Design review of a minibinder against a Bacillota phosphoesterase

The target is a phosphoesterase from Bacillota, possibly a single domain of it: MVRIGVLSDTHGNLDGARIALNNMGKIDLLLHAGDHYKDAHQLAKTKELLVCAVVGNCDWDVKEPEDLLIDAAGKKIWLTHGHKYDVKASHDVLIKKAKQHSVDLVVHGHTHIPIIDEQEKIIICNPGSVTQPRGKKGPTYGLIEIFGDEVLVDIFEL

The starting binder is: MEVSVERRGDELLVTLRNATDEQLEEVVREAREYARENGLLAVVARPPDGRGSDYQLRIRPLLPRR

Computed backbone of the complex, before any changes:
Amino acid sequence: MVRIGVLSDTHGNLDGARIALNNMGKIDLLLHAGDHYKDAHQLAKTKELLVCAVVGNCDWDVKEPEDLLIDAAGKKIWLTHGHKYDVKASHDVLIKKAKQHSVDLVVHGHTHIPIIDEQEKIIICNPGSVTQPRGKKGPTYGLIEIFGDEVLVDIFEL
Amino acid sequence: MEVSVERRGDELLVTLRNATDEQLEEVVREAREYARENGLLAVVARPPDGRGSDYQLRIRPLLPRR
């Protein structure tokens, strides 16, 4: 079983993010969907943790990818912040792009609102924000668990 | 296609240069199978539009966390 931690929209406040990391338990990979790209790498330094991160709309002068296609544990994951894909309005653009990328999962951020959605056999996960939640839930993070061909996606409140 | 391998602690960083998308998909498939057979994790992350001719594959043990 492969366990993948999911964070987004940490906005430079690492205290909540570190609590979330501890609550995740043992993870093999951390995904960070941006705002801020550098937060992901700061979190990884103290844990020797493998990290994949993208730039968000609040990342200034960062010459790193805005989108990543990740192959891990036999699943294809599209990691994006989502700000380029109208995610505050709907997941329609994400689904169209996800089909073009032939992915099993999309991980995004931007809205600070946690959601798990599934359309056309593609799972869409937004972990929300550990530091600046905007929905009815408090601070949140995500967890993706892959075992064989099965994927479980969960969101946890701190 | 050119392949280089760098060891960084418990991680192998495999760089593929001048790989086509088809070559990359085949390498990913082979790395996934190898990792499964040996209790390892293989991760490939790349931009979707193929920007940058280099691809990086990271192969590492599944690590316990405190």

All structures and outcomes here come from prediction, with no affinity measured.

Round 1 puts asparagine in place of the binder's Ala45, which touches target Leu68, and aspartate in place of Arg46, which lies against target Leu69 and shares a backbone hydrogen bond with it. The predicted binding verdict is much worsened. No reliable pose emerges, perhaps because polar groups suit these leucines poorly.

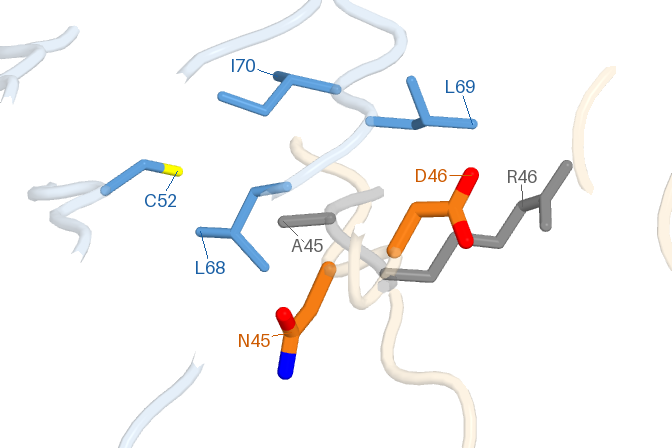
Asn45 and Asp46 overlaid on the earlier pose near target Leu68 and Leu69, with old side chains gray, new ones orange and target residues blue. Here and below, any dashes link polar atoms that lie close in one sampled model; the text counts only contacts that most of the models share.

Round 2 tries leucine in place of Arg58, lysine in place of Arg60 and asparagine in place of Leu62. Both arginines rest on target Leu50, while Leu62 grazes target Val2 and Asp28. The predicted effect is weaker binding. The pose is too uncertain to single out a cause.

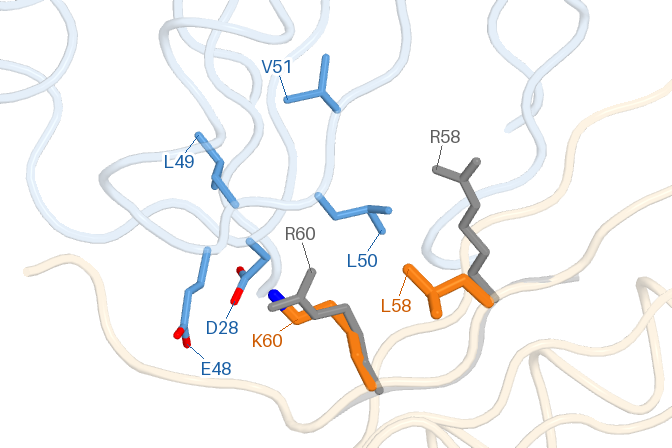
Leu58 and Lys60 overlaid on the earlier pose near target Asp28 and Leu50.

Round 3 brings alanine in place of Glu11, which has no lasting target contact, and tyrosine in place of Arg46, the partner of target Leu69. The binder is predicted to hold on about as tightly as the starting design, which remains the best design so far. Tyr46 keeps both the backbone bond and the packing, suggesting that arginine's charge is dispensable.

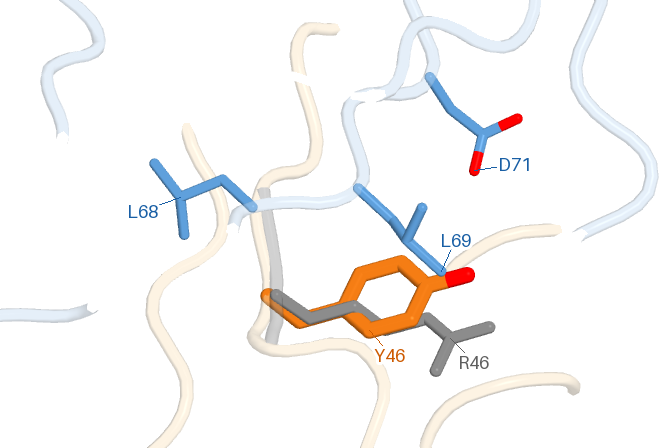
Tyrosine in place of Arg46, with target Leu68, Leu69 and Asp71.

Round 4 puts aspartate in place of Leu41, which contacts target Val2, and tyrosine in place of Ala42, which brushes target Asp71 through Ala73. The pair is expected to disfavor complex formation strongly. No dependable pose results; charge beside valine or bulk at position 42 could be responsible.

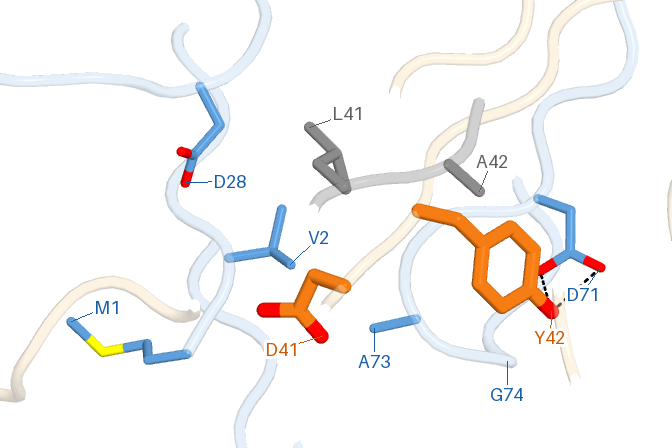
Asp41 and Tyr42, with target Val2, Asp28, Asp71 and Ala73.

Round 5 tries lysine in place of Arg46, alanine in place of Pro48 and glutamine in place of Pro64. These meet, respectively, target Leu69; Asp67, Leu69 and His101; and, faintly, Lys26. The predicted verdict is steady, and the changes are dropped. Lys46 keeps arginine's contacts, while Gln64 makes no lasting ones. Ala48, with the backbone NH that proline lacks, bonds to target Asp67 but loses His101, possibly an even trade.

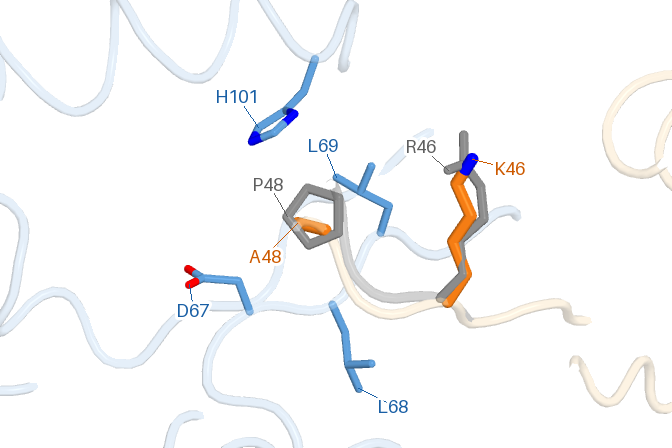
Lys46 and Ala48, with target Asp67, Leu69 and His101.

Round 6 puts proline in place of Ala42, which skims target Asp71 through Ala73, and isoleucine in place of Pro47, which skims target Asp67 and Leu68. Binding is predicted to get weaker. The pose is unreliable, though proline may distort the binder strand that pairs with the target.

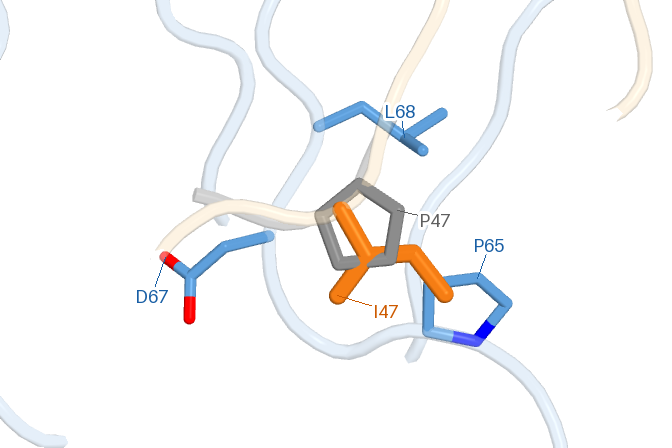
Isoleucine in place of Pro47, with target Pro65, Asp67 and Leu68.

Round 7 brings isoleucine in place of Val28, which touches target Asp71, and methionine in place of Pro48, next to target Asp67, Leu69 and His101. The binder is predicted to hold on more tightly, making this the best design so far. Ile28 keeps its contact. Met48 bonds to the backbone of target Asp67 and reaches Trp78, Lys97 and His101. Alanine made that bond too, so the long, nonpolar side chain is the likelier help, although Ile28 may contribute.

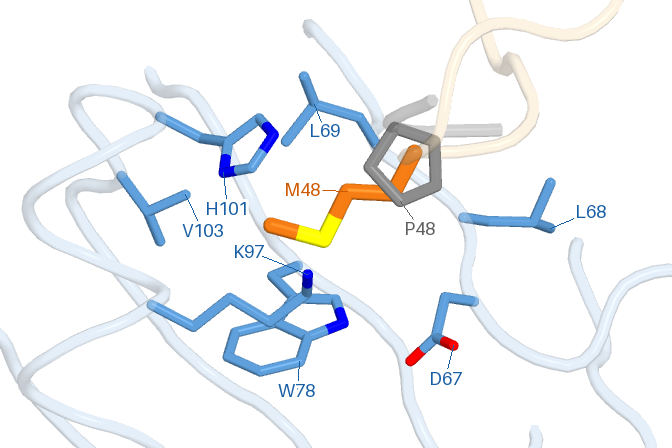
Methionine in place of Pro48, with target Asp67, Trp78, Lys97 and His101.

Round 8 tries lysine in place of Glu25, which forms a salt bridge with target Lys76 near Asp71, and tyrosine in place of Arg46, which contacts target Leu69 and also sits near Lys76. As modelled, the pair likely disfavors complex formation. Tyr46 holds Leu69 as before, but Lys25 has no stable partner. Since tyrosine was tolerated earlier, the charge reversal is the main suspect.

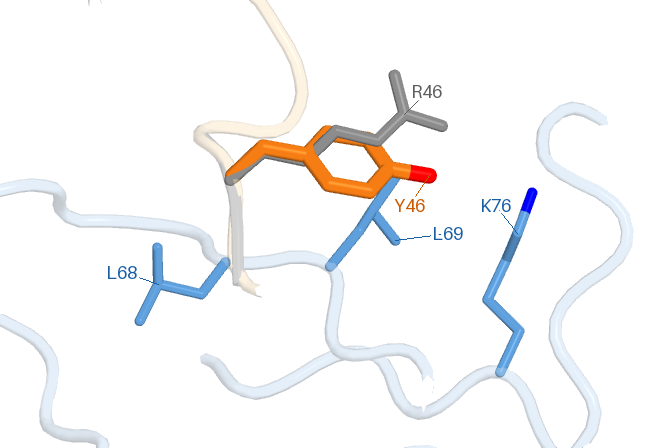
Tyrosine in place of Arg46, with target Leu68, Leu69 and Lys76.

Round 9 puts phenylalanine in place of Arg58, on target Leu50, and methionine in place of Arg65, which touches target Met1 near the like-charged Arg3. The predicted verdict is worsened. The new residues keep those packing partners, but the binder's Arg60 leaves Leu50 and Glu25 loses its salt bridge. These indirect losses may outweigh the relief of charge repulsion.

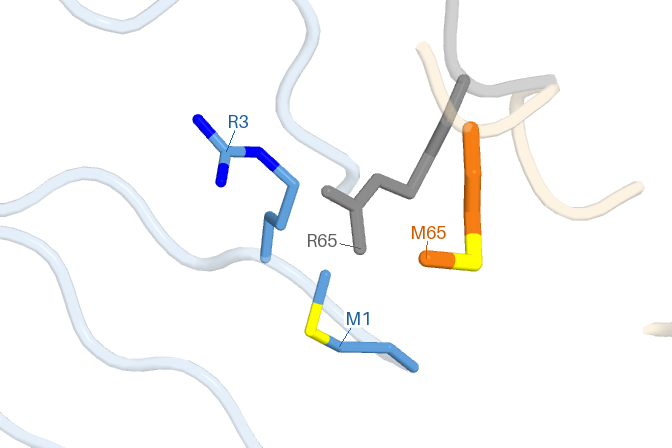
Methionine in place of Arg65, with target Met1 and Arg3.

Round 10 tries glycine in place of Ser53, which has no persistent target contact, and phenylalanine in place of Arg60, on target Leu50. The predicted effect is stronger binding, and both changes carry forward. Phe60 stays on Leu50, and the binder's Leu63 gains target Lys26. A ring plausibly covers leucine better than a charged chain does, though Gly53, still without contacts, could act through its loop.

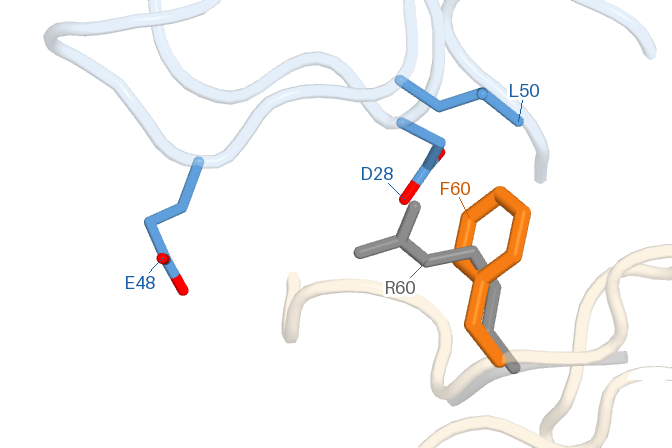
Phenylalanine in place of Arg60, with target Asp28, Glu48 and Leu50.

Round 11 combines tyrosine in place of Arg46, leucine in place of Pro61 and alanine in place of Arg65. Arg46 lies on target Leu69 near Lys76, Pro61 makes no regular contact, and Arg65 grazes target Arg3. The predicted hold is tighter than that of the best design so far, and all three are kept. Tyr46 retains Leu69 and Leu61 stays uninvolved. Ala65 settles against target Lys26, Ile27 and Asp28, its backbone bonding to Asp28, while the binder's Arg32 gains a salt bridge with target Asp71. The closer-fitting tail and reduced positive charge may both help.

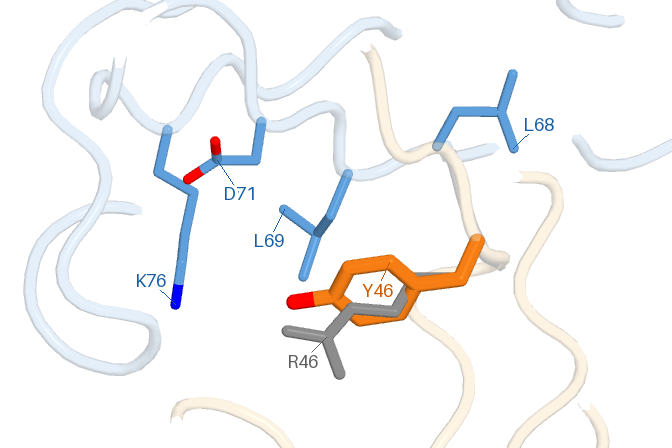
Tyrosine in place of Arg46, with target Leu69, Asp71 and Lys76.

Round 12 puts leucine in place of Arg32, which bridges to target Asp71 and touches Ala73 and Gly74, and proline in place of Met48, which spans target Asp67, Leu69, Trp78, Lys97 and His101. The pair is expected to disfavor complex formation. Leu32 loses contact, and Pro48 gives up Trp78, Lys97 and the backbone bond to Asp67. This fits methionine's reach being useful, though the changes are not separated.

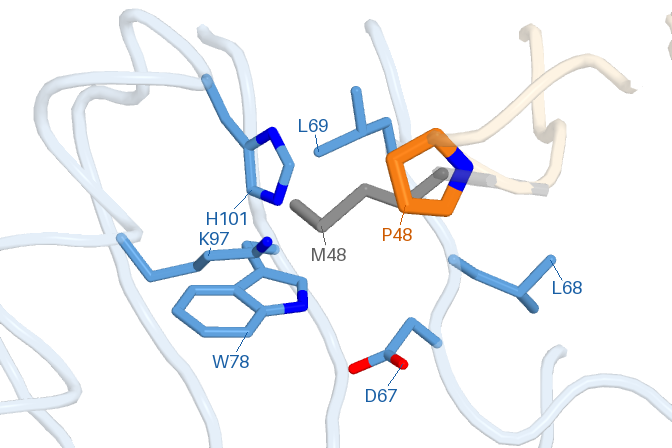
Proline in place of Met48, with target Asp67, Trp78, Lys97 and His101.

Round 13 tries glutamate in place of Arg32, asparagine in place of Val44 and arginine in place of Ala65. Arg32 pairs with target Asp71, Val44 bonds to that residue's backbone, and Ala65 lies along target Lys26 through Asp28. The predicted verdict is worsened. Glu32 disengages, Asn44 keeps the backbone bond, and Arg65 reaches target Met1 and Arg3 while forming a salt bridge with Asp28. That gain may not repay the binder's loss of the Glu25 salt bridge and some Ile28 and Leu41 packing.

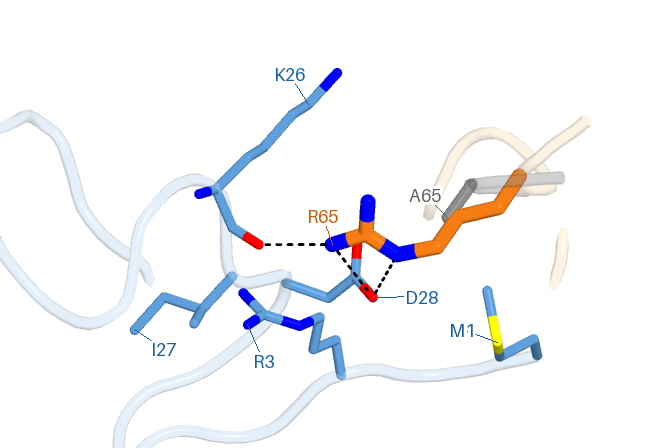
Arginine in place of Ala65, the old binder overlaid on the new pose, with target Arg3, Lys26 and Asp28.

Round 14 brings aspartate in place of Arg32, the partner of target Asp71, and methionine in place of Tyr46, on target Leu69. Binding is expected to get neither stronger nor weaker, so both changes are dropped. Met46 preserves tyrosine's contacts, while Asp32 has no stable ones. The Arg32 salt bridge therefore looks expendable, pointing toward the other changes in rounds 12 and 13.

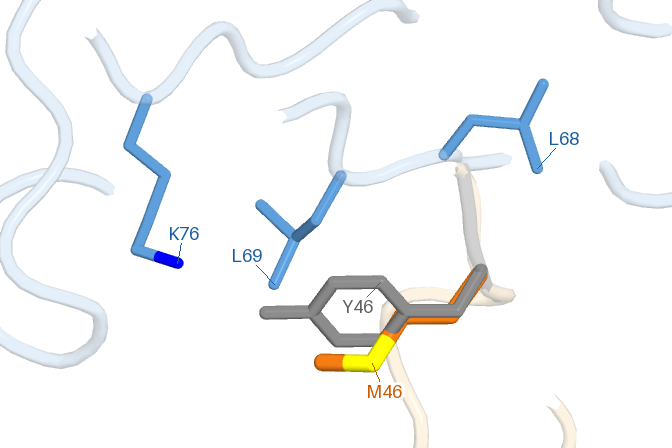
Methionine in place of Tyr46, with target Leu68, Leu69 and Lys76.

Round 15 puts isoleucine in place of Ala45, now only grazing target Cys52, Leu69 and Ile70, and proline in place of Arg51, which has no lasting contact. The binder is predicted to hold on more tightly, and this becomes the best design so far. Ile45 nestles against target Cys52, Leu68 and Ile70, probably filling hydrophobic space that alanine left open. Pro51 makes no contact, though it could stiffen its loop. The gain comes despite Met48 losing its backbone bond to target Asp67.

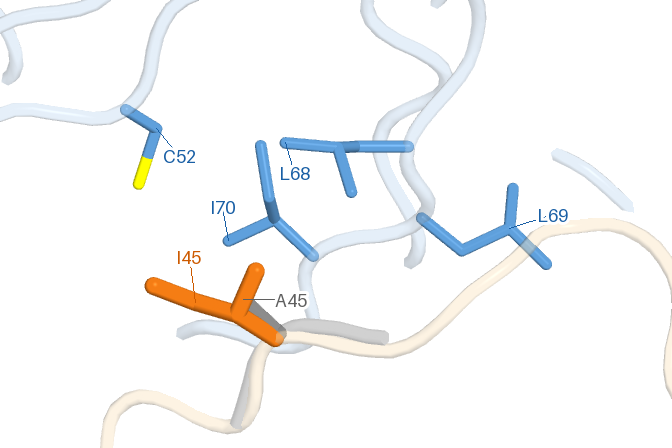
Isoleucine in place of Ala45, with target Cys52, Leu68 and Ile70.

Round 16 tries arginine in place of Leu41, which rests on target Val2 and Asp28, and tyrosine in place of Val44, backbone-bonded to target Asp71. As modelled, the pair likely disfavors complex formation strongly. Arg41 only brushes target Met1 and Val2. Tyr44 keeps the bond and leans on Asp71, while the binder's Ile28 loses that contact and Glu25 its salt bridge. Lost leucine packing and crowding by the ring are both plausible causes.

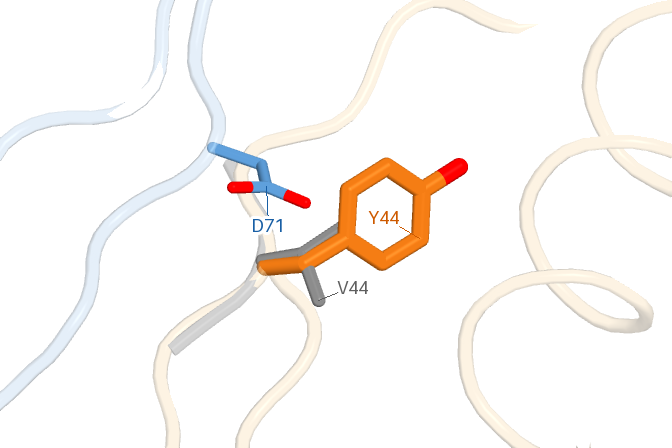
Tyrosine in place of Val44, with target Asp71.

Round 17 puts glutamine in place of Ala42, lightly touching target Asp71 through Ala73, and aspartate in place of Tyr46, on target Leu69. The predicted verdict is worsened. Gln42 adds no contact, and Asp46 keeps the backbone bond but not the packing. The binder's Glu25, Ile28 and Arg32 also lose interactions. Aspartate is probably too short and polar to cover Leu69 as arginine, lysine, methionine and tyrosine do.

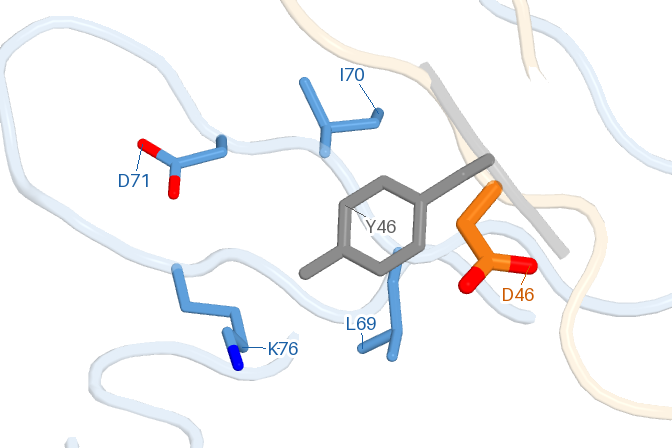
Aspartate in place of Tyr46, with target Leu69, Asp71 and Lys76.

The best design overall comes from round 15, with a confidently modelled interface and much better predicted binding than the start. It carries Ile28, Ile45, Tyr46, Met48, Pro51, Gly53, Phe60, Leu61 and Ala65: MEVSVERRGDELLVTLRNATDEQLEEVIREAREYARENGLLAVVIYPMDGPGGDYQLRIFLLLPAR

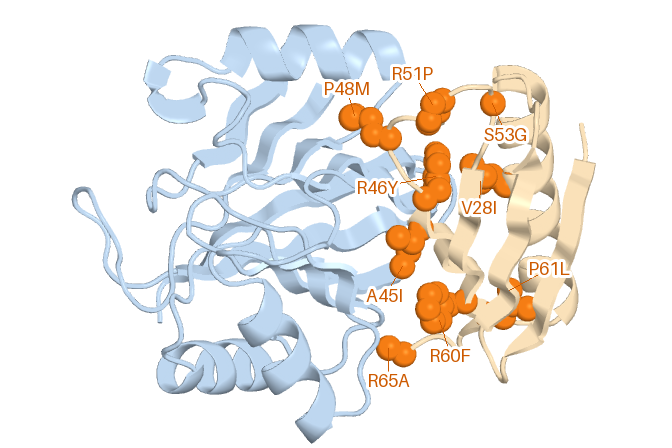
The final complex, with the target pale blue, the binder pale orange and side chains that differ from the start as orange spheres.

The predictions favor a binder strand whose positions 44 and 46 pair by backbone hydrogen bonds with target Asp71 and Leu69. Around it they favor hydrophobic side chains: leucine at 41 against target Val2, valine at 43 and phenylalanine at 60 against Leu50, and isoleucine at 45 against Cys52, Leu68 and Ile70. Position 46 needs enough length or a ring to cover Leu69, and methionine at 48 reaches Trp78, Lys97 and His101. At the edges, the preferred design has Glu25 facing target Lys76, Ile28 against Asp71 and a small Ala65 beside Lys26 and Asp28, while Arg32 appears optional.

The predictions argue against charge at binder position 41, lysine at 25, asparagine at 45, aspartate at 46, proline at 48, and replacing Ala42, Val44 or Arg58 with the residues tried. Every change came with others, so these individual preferences remain inferences.